Researcher: The target is a 2Fe-2S iron-sulfur cluster-binding protein from Microbacteriaceae, and the binder is an antibody Fv.

Target sequence: MTRIVYVLPDGAERLVEASDGESLMRAALQNDISEIVGECGGEMSCGTCHVYIDDAPDGIDPQSRDERELLDMVDSARPSSRLACQIAVRPELAGLCVRIADAQ

Starting design: VH: EVQLVQSGAEVKKPGESLKISCKGSGYTSTIKQIGWVRQMPGKGLEWMGIIYLSDSDTRYSPSFQGQVTISADKSITTAYLQWSSLKASDTAMYYCARWRPLVGVDYWGQGTLVTVSS VL: DIVMTQTPLSSPVTLGQPASISCRSSQSLDDGKSAIPPSWLQQRPGQPPRLLIYDLSKRASGVPDRFSGSGAGTDFTLKISRVEAEDVGVYYCMQTRYFPPTFGGGTKVEIK

Modelled complex:
């Protein structure tokens, strides 16, 4: 289990004990964090699992070209933007702060 | 070690504008988020808001939404707290602090005393 | 907003004796799936606050082991096992589980 901190759009913090190997999107949904929508179920076709990660450790899953291209179509995208479905939980992510992007 | 150095004390009149600063030094790469806290004379602590230095995204306490502006210049690791029109009730000590998930506020600035009187 | 109620408001303590500070939240900080316990801060006279305890019971760097934290749900406690002169000040709990973050009203510890 790895501790992940989700920051909701309003600023509230939710501590999740996530299973290693599951995505950041699935860990959030399994813990009733419905502010991550995940409409495509993690198929990387919708961008509704959009998060900001400001302090990514070296071991975090890298952003693929497909992920970057999808995020380029999202108006609220920033340099810290990632798709939560594309990042697997691993022990190296302990204490990671994941800011959920506002659904606009 | 991390240090947060705030701008000096201010004496102002009601209706004047003010911008105070909070500059990080030391291991500044560890300063990702800066929060602002108000302490009115003889009173406790009040959380005002937070800024994420990476993208200047902000969150305000409902009590301070629309009353102040929090901003940053990430190139110099500096956050700002700004009033467009001060009130006498804004007289207080204002602290900045490094915000860390799960930890809270671990390094605090020295404070900036703001005095607003006619 | 979550109200954090601290008791006592003032705790005069004989040097070398224990002190105990209570913090109660108006709503459980643990919903069975997520819990973030409050942090504890110390503000010595004329100084900014400093972090004492986070993650329920972890001491911040440089905090002596006479400080300990415990609790669950709505009820949290900071203990000082043997109060020293340098422990004089106001102690605050702070919750971040719900937005906005809120502080307790403070507990003054003083030597009698």
């Amino acid at each position: 289990m790895t501790r992940i901190v989700y920051v909701l759009p309003d600023g509230a913090e939710r501590l999740v004990e996530a299973s290693d190997g599951e995505s950041l999107m699935r860990a959030a949904l399994q813990n009733d964090i419905s502010e991550i929508v995940g409409e495509c179920g993690g198929e990387m076709s919708c961008g509704t699992c959009h998060v900001y990660i400001d302090d990514a450790p070296d071991g975090i899953d890298p952003q693929s070209r497909d992920e970057r291209e999808l995020l380029d179509m999202v108006d609220s995208a920033r340099p810290s933007s990632r798709l939560a479905c594309q990042i697997a939980v691993r022990p190296e992510l302990a204490g990671l702060c994941v800011r959920i992007a506002d659904a606009q | 070690e991390v240090q947060l150095v705030q701008s000096g004390a201010e004496v102002k009149k009601p209706g004047e504008s003010l911008k105070i600063s909070c500059k990080g030094s030391g291991y500044t790469s560890t300063i990702k988020q800066i929060g602002w806290v108000r302490q009115m004379p003889g009173k406790g602590l009040e959380w005002m808001g937070i800024i994420y230095l990476s993208d200047s995204d902000t969150r305000y306490s409902p009590s301070f939404q629309g009353q102040v502006t929090i901003s940053a210049d990430k190139s110099i690791t500096t956050a700002y707290l700004q009033w467009s029109s001060l009130k006498a009730s804004d007289t207080a000590m204002y602290y900045c602090a490094r915000w860390r998930p799960l930890v809270g506020v671990d390094y605090w600035g020295q404070g900036t005393l703001v005095t607003v009187s006619s | 907003d979550i109200v954090m109620t601290q008791t006592p408001l003032s705790s005069p303590v004989t040097l070398g004796q224990p002190a105990s500070i209570s913090c109660r939240s108006s709503q459980s900080l643990d919903d069975g799936k997520s819990a973030i316990p409050p942090s504890w801060l110390q503000q010595r006279p004329g100084q900014p606050p400093r972090l004492l305890i986070y993650d329920l019971s972890k001491r911040a760097s440089g905090v002596p082991d006479r400080f300990s934290g415990s609790g669950a749900g709505t009820d949290f406690t900071l203990k000082i096992s043997r109060v020293e002169a340098e422990d004089v000040g106001v102690y605050y709990c702070m919750q971040t589980r719900y937005f906005p973050p809120t502080f307790g009203g403070g507990t003054k510890v003083e030597i009698k």

Where does the antibody sit?

Modeller: On a set of strands and their neighbouring loops. The target offers a stretch from Gly11 to Val16, a nonpolar patch around Val5, Val7 and Cys97, and charged residues including Arg3, Asp54, Arg78 and Arg99. All structures and binding changes here are computed predictions, not measurements. Antibody residues carry H: or L: for the heavy or light chain and are numbered sequentially along each; residues without a prefix are the target's.

Researcher: What does H:Q33V do in CDR-H1?

Modeller: By the model, this mutant is less likely to bind than the starting design. H:Gln33 only grazes target Cys97, and the valine mutant cannot be placed reliably, so the contacts don't explain the loss.

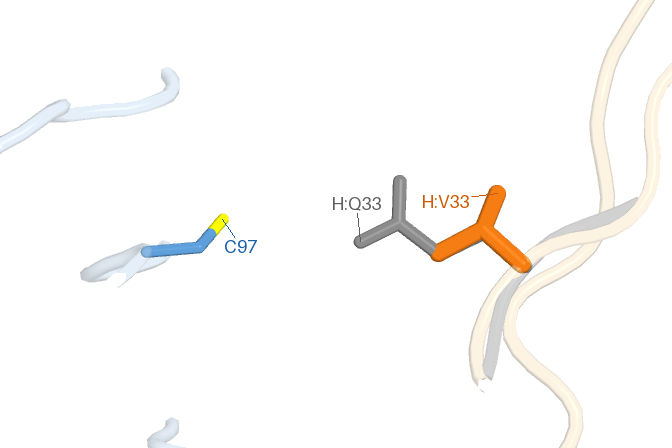
H:Q33V near target Cys97, with the old side chain in gray, the new one in orange and target residues in blue. Dashes in these pictures mark polar contacts in a single prediction; the description keeps to bonds found in a majority of the models.

Researcher: And H:S54W, in CDR-H2?

Modeller: Binding is predicted to be less likely. H:Ser54 rests against target Asp54 and hydrogen bonds to it. There is no dependable structure with tryptophan, but its large ring may be a poor substitute for a small hydroxyl group in this polar spot.

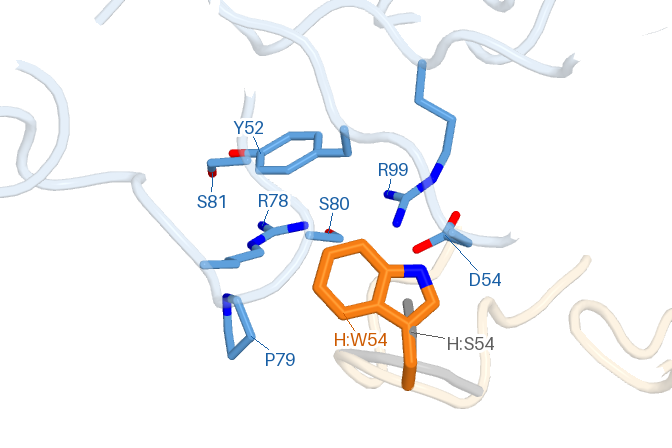
H:S54W overlaid on the earlier design's pose, with target residues including Asp54, Arg78, Ser80 and Arg99.

Researcher: How about L:F99L in CDR-L3?

Modeller: The model makes that mutant far less likely to bind. L:Phe99 lies across target Asp10, Gly11 and Ala12, where a flat ring can cover exposed backbone. Branched leucine probably covers it less well, though its placement is uncertain.

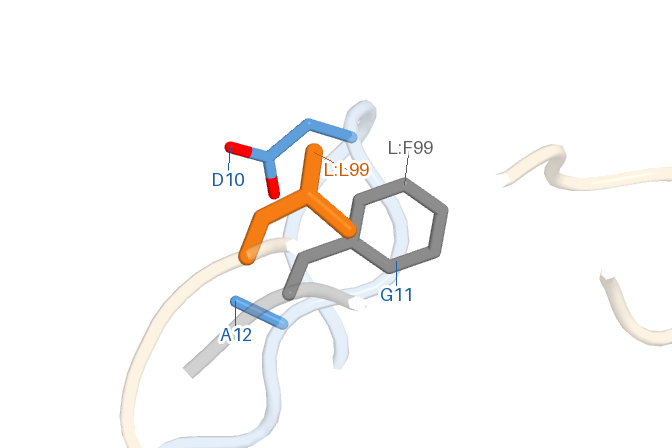
L:F99L beside target Asp10, Gly11 and Ala12.

Researcher: What happens with H:S54D?

Modeller: It is far less likely to bind, by the model, so the starting design remains the current lead. The geometry is unreliable, but the mutation would replace serine's hydrogen bond to target Asp54 with a negative charge facing another. Repulsion is a reasonable inference.

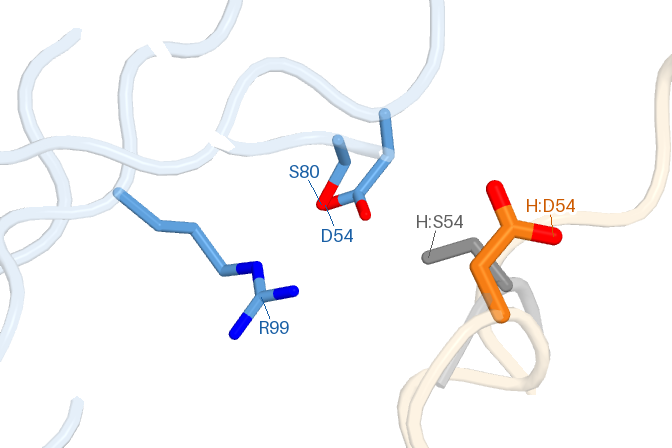
H:S54D with target Asp54, Ser80 and Arg99.

Researcher: What about L:S34T in CDR-L1?

Modeller: This mutant is predicted to be more likely to bind, and it becomes the current lead. L:Ser34 hydrogen bonds to the backbone of target Leu15, whereas threonine leans on Arg14. Nearby, backbone-to-backbone hydrogen bonds appear between L:Ala35 and Leu15 and between L:Thr96 and Glu13. L:Lys33 also meets Asn31, and H:Arg59 is no longer close to the like-charged Arg99. Threonine's branched side chain may settle the loop into a shape that pairs better with the target strand.

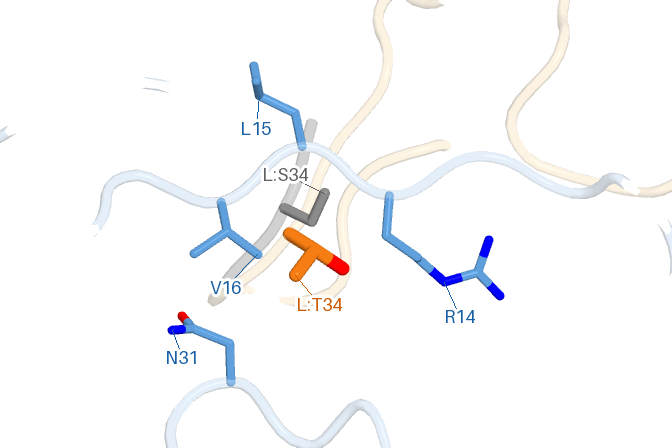
L:S34T with target Arg14, Leu15, Val16 and Asn31.

Researcher: On that background, what does L:R97Y do in CDR-L3?

Modeller: Binding becomes more likely in the model, and the mutation is kept. L:Arg97 lies against target Arg14, putting positive charges together. Tyrosine retains that packing and the hydrogen bond from its own backbone to Arg14. Its particular shape may suit the arginine while removing the repulsion. Elsewhere, H:Asp57 gains contact with Arg78, although like charges also draw closer: H:Asp55 to Asp54, and H:Arg59 to Arg99.

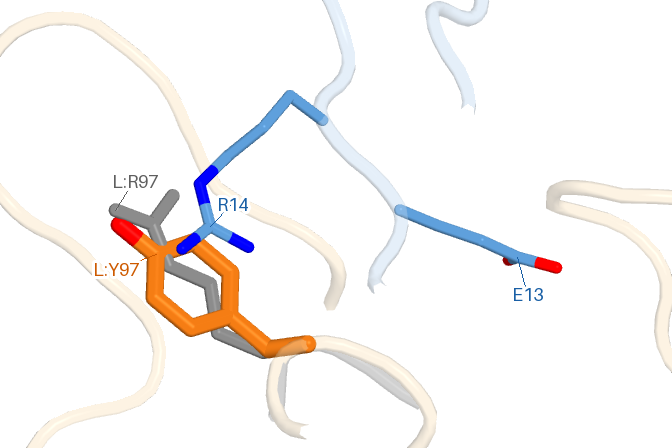
L:R97Y beside target Glu13 and Arg14.

Researcher: And L:A35S, in CDR-L1?

Modeller: The model finds it more likely to bind, so it joins L:S34T and L:R97Y in the current lead. Alanine and serine make the same backbone-to-backbone hydrogen bond with target Leu15, and the new hydroxyl has no evident target partner. Neighbouring L:Thr34 now reaches Ile33, which suggests an indirect benefit through loop shape.

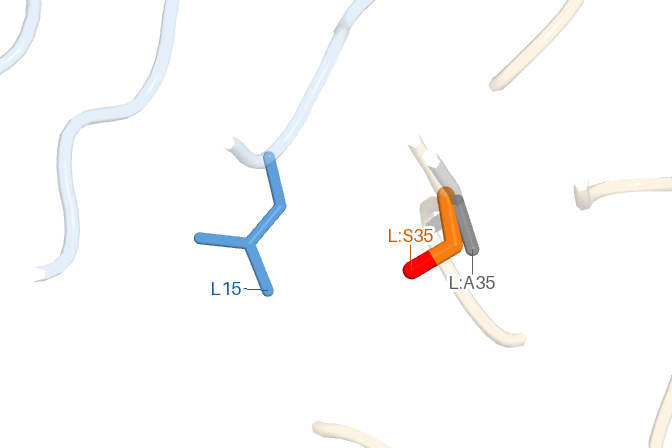
L:A35S next to target Leu15.

Researcher: What comes of L:Y97Q?

Modeller: That mutant is far less likely to bind than the current lead, by the model. Glutamine preserves the backbone hydrogen bond to target Arg14 but gives up the packing. H:Pro101 also loses Val7, and L:Lys33 loses Gln30 and Asn31, while H:Ser54 and H:Arg59 gain packing against Asp54 and Gly11, respectively. Being uncharged is apparently not enough here.

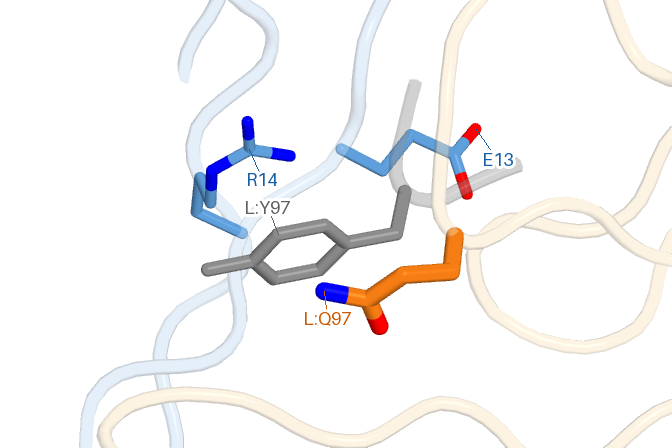
L:Y97Q with target Glu13 and Arg14.

Researcher: And L:Y97W?

Modeller: Predicted binding is far less likely. Tryptophan keeps both the backbone hydrogen bond and the packing with target Arg14, so the difference seems to lie around it. L:Thr34 shifts from Arg14 and Ile33 to Leu15, and H:Pro101 leaves Val7, though H:Ser54 gains packing against Asp54. The larger ring may displace CDR-L1, which would make tyrosine's size matter as well as its aromatic face.

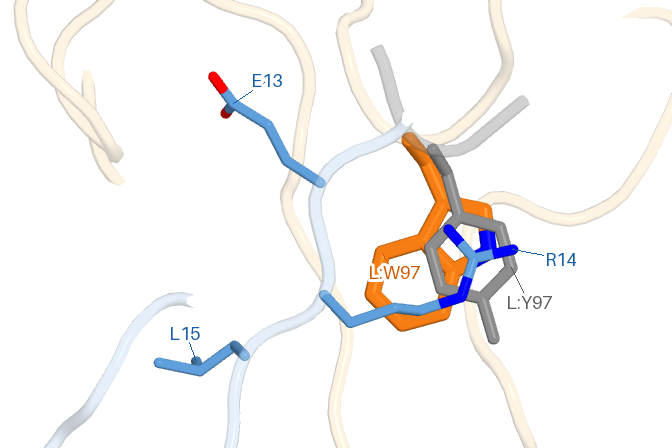
L:Y97W with target Glu13, Arg14 and Leu15.

Researcher: How does L:I36K fare in CDR-L1?

Modeller: It is about as likely to bind, by the model, and the current lead stays. L:Ile36 spans target Glu13, Arg14 and Leu15; lysine touches only Glu13 but forms a salt bridge with it. The backbone hydrogen bond from H:Leu102 to Glu13 disappears, as does the close approach of H:Arg59 to Arg99. The electrostatic gains plausibly offset the lost contacts.

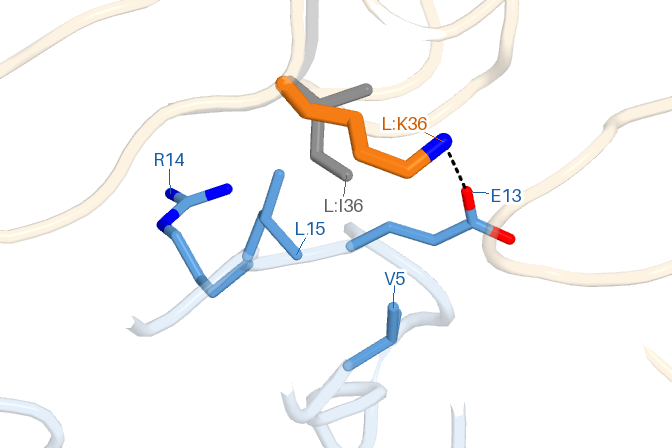
L:I36K with target Val5, Glu13, Arg14 and Leu15.

Researcher: What does H:Y52E do in CDR-H2?

Modeller: It leaves the antibody far less likely to bind in the model. H:Tyr52 lies against target Arg99. Glutamate could in principle pair with that arginine, but no trustworthy arrangement emerges. Losing the ring may be costly, as may adding an acid near H:Asp55, H:Asp57 and target Asp54.

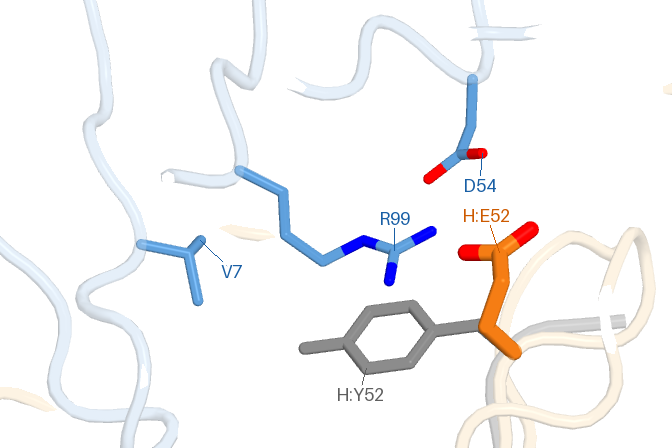
H:Y52E overlaid on the earlier design's pose, with target Val7, Asp54 and Arg99.

Researcher: And L:D55G, in CDR-L2?

Modeller: By the model, binding is far less likely. L:Asp55 forms a salt bridge with target Arg3, which glycine scarcely reaches. That negative charge may be especially useful because the positive L:Lys58 also sits near Arg3.

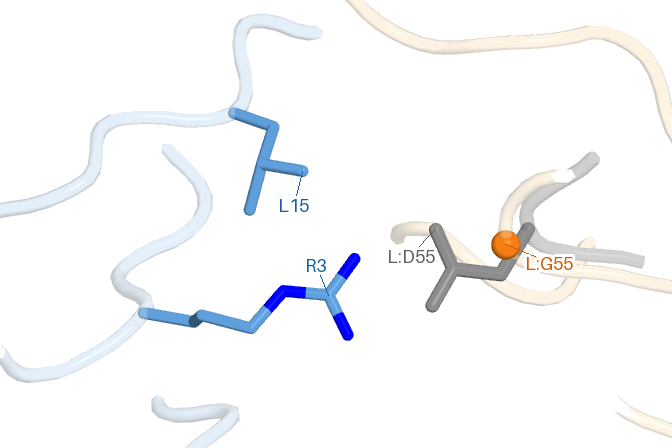
L:D55G with target Arg3 and Leu15.

Researcher: What about H:L102R in CDR-H3?

Modeller: The prediction is a mutant far less likely to bind. H:Leu102 nestles against target Val5 and Leu15 while its backbone hydrogen bonds to Glu13. The arginine mutant's position is unresolved, but a long, charged side chain probably suits this nonpolar patch poorly, particularly with Arg3 nearby.

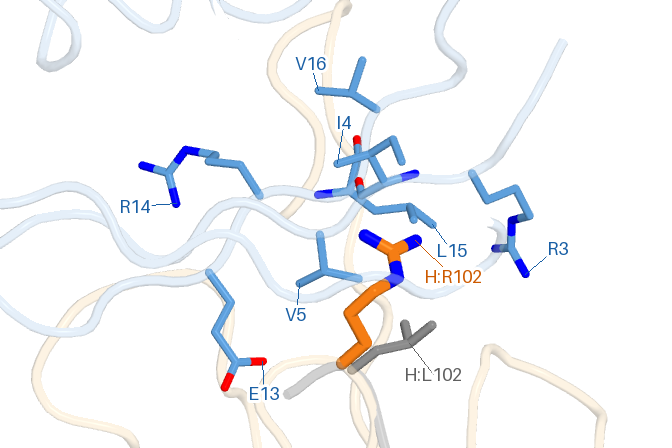
H:L102R overlaid on the earlier design's pose, with target residues including Arg3, Val5, Glu13 and Leu15.

Researcher: What is the effect of H:D55W in CDR-H2?

Modeller: The model judges it far less likely to bind. H:Asp55 makes salt bridges with target Arg78 and Arg99, despite sitting near Asp54. Tryptophan touches Asp54 and Arg78 but cannot replace those bridges. H:Ser54 also loses its hydrogen bond to Asp54, and H:Asp57 its bridge to Arg78. This polar network seems worth more than relief from the nearby like charge.

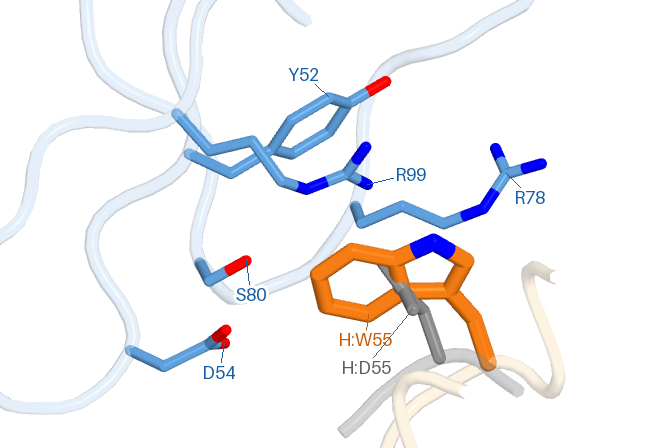
H:D55W with target residues including Asp54, Arg78 and Arg99.

Researcher: How about L:T96N in CDR-L3?

Modeller: It is less likely to bind, according to the model. L:Thr96 packs against target Glu13 and hydrogen bonds with it, including backbone to backbone. Asparagine keeps all of that and adds a hydrogen bond to the backbone of Gly11, so the contacts don't account for the decline.

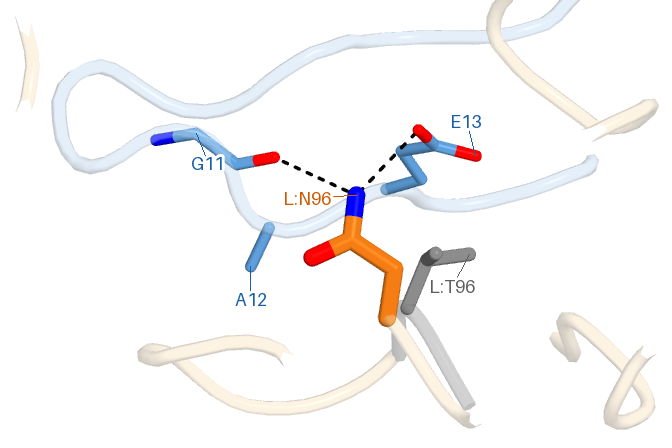
L:T96N with target Gly11, Ala12 and Glu13.

Researcher: And L:I36L?

Modeller: Modelled binding is less likely than for the current lead. Leucine keeps isoleucine's contact with target Glu13 but loses Arg14 and Leu15. H:Pro101 also parts from Val7, and H:Leu102 loses its backbone hydrogen bond to Glu13. Like lysine, leucine covers less of the strand, but it has no salt bridge to compensate, which may explain their different outcomes.

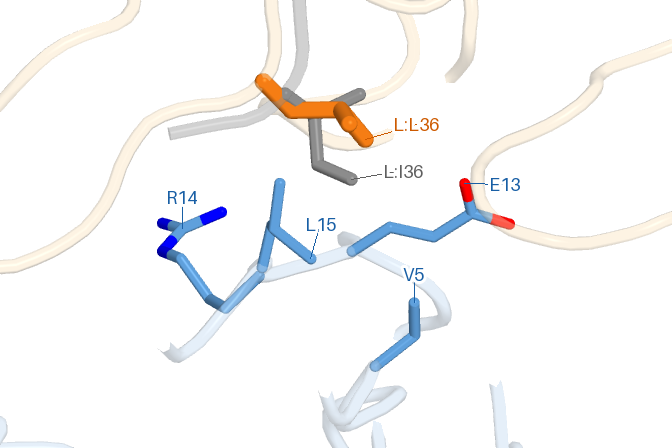
L:I36L with target Val5, Glu13, Arg14 and Leu15.

Researcher: Which design comes out best overall?

Modeller: The one carrying L:S34T, L:A35S and L:R97Y, with an unchanged heavy chain. By the model, it is far more likely to bind than the starting design, and its interface is predicted with confidence.

Final design: VH: EVQLVQSGAEVKKPGESLKISCKGSGYTSTIKQIGWVRQMPGKGLEWMGIIYLSDSDTRYSPSFQGQVTISADKSITTAYLQWSSLKASDTAMYYCARWRPLVGVDYWGQGTLVTVSS VL: DIVMTQTPLSSPVTLGQPASISCRSSQSLDDGKTSIPPSWLQQRPGQPPRLLIYDLSKRASGVPDRFSGSGAGTDFTLKISRVEAEDVGVYYCMQTYYFPPTFGGGTKVEIK

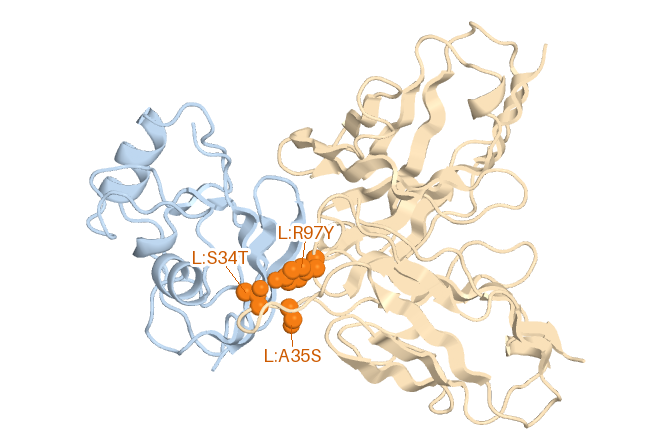
The whole final complex, with the target in pale blue, the binder in pale orange and the side chains changed by L:S34T, L:A35S and L:R97Y as orange spheres.

Researcher: So what does this target want from a binder?

Modeller: The predictions favor a close light-chain fit along the target from Asp10 to Leu15. That means L:Phe99's ring over Asp10 to Ala12, L:Tyr97 and the branched L:Thr34 against Arg14, and backbone pairing from L:Thr96 and L:Ser35. L:Ile36 spans the strand, though lysine does about as well there.

They also favor the nonpolar H:Leu102 on Val5 and Leu15, the aromatic H:Tyr52 against Arg99, and the small, polar H:Ser54 beside Asp54. Acids should meet the arginines: L:Asp55 at Arg3, and H:Asp55 and H:Asp57 at Arg78 and Arg99.

They disfavor removing those salt bridges, putting charge on the nonpolar patch, adding acids near Asp54, or using tryptophan in place of H:Ser54 or L:Tyr97. Even modest swaps such as H:Q33V, L:T96N and L:I36L make predicted binding less likely, so neither similar chemistry nor an extra hydrogen bond guarantees a better fit.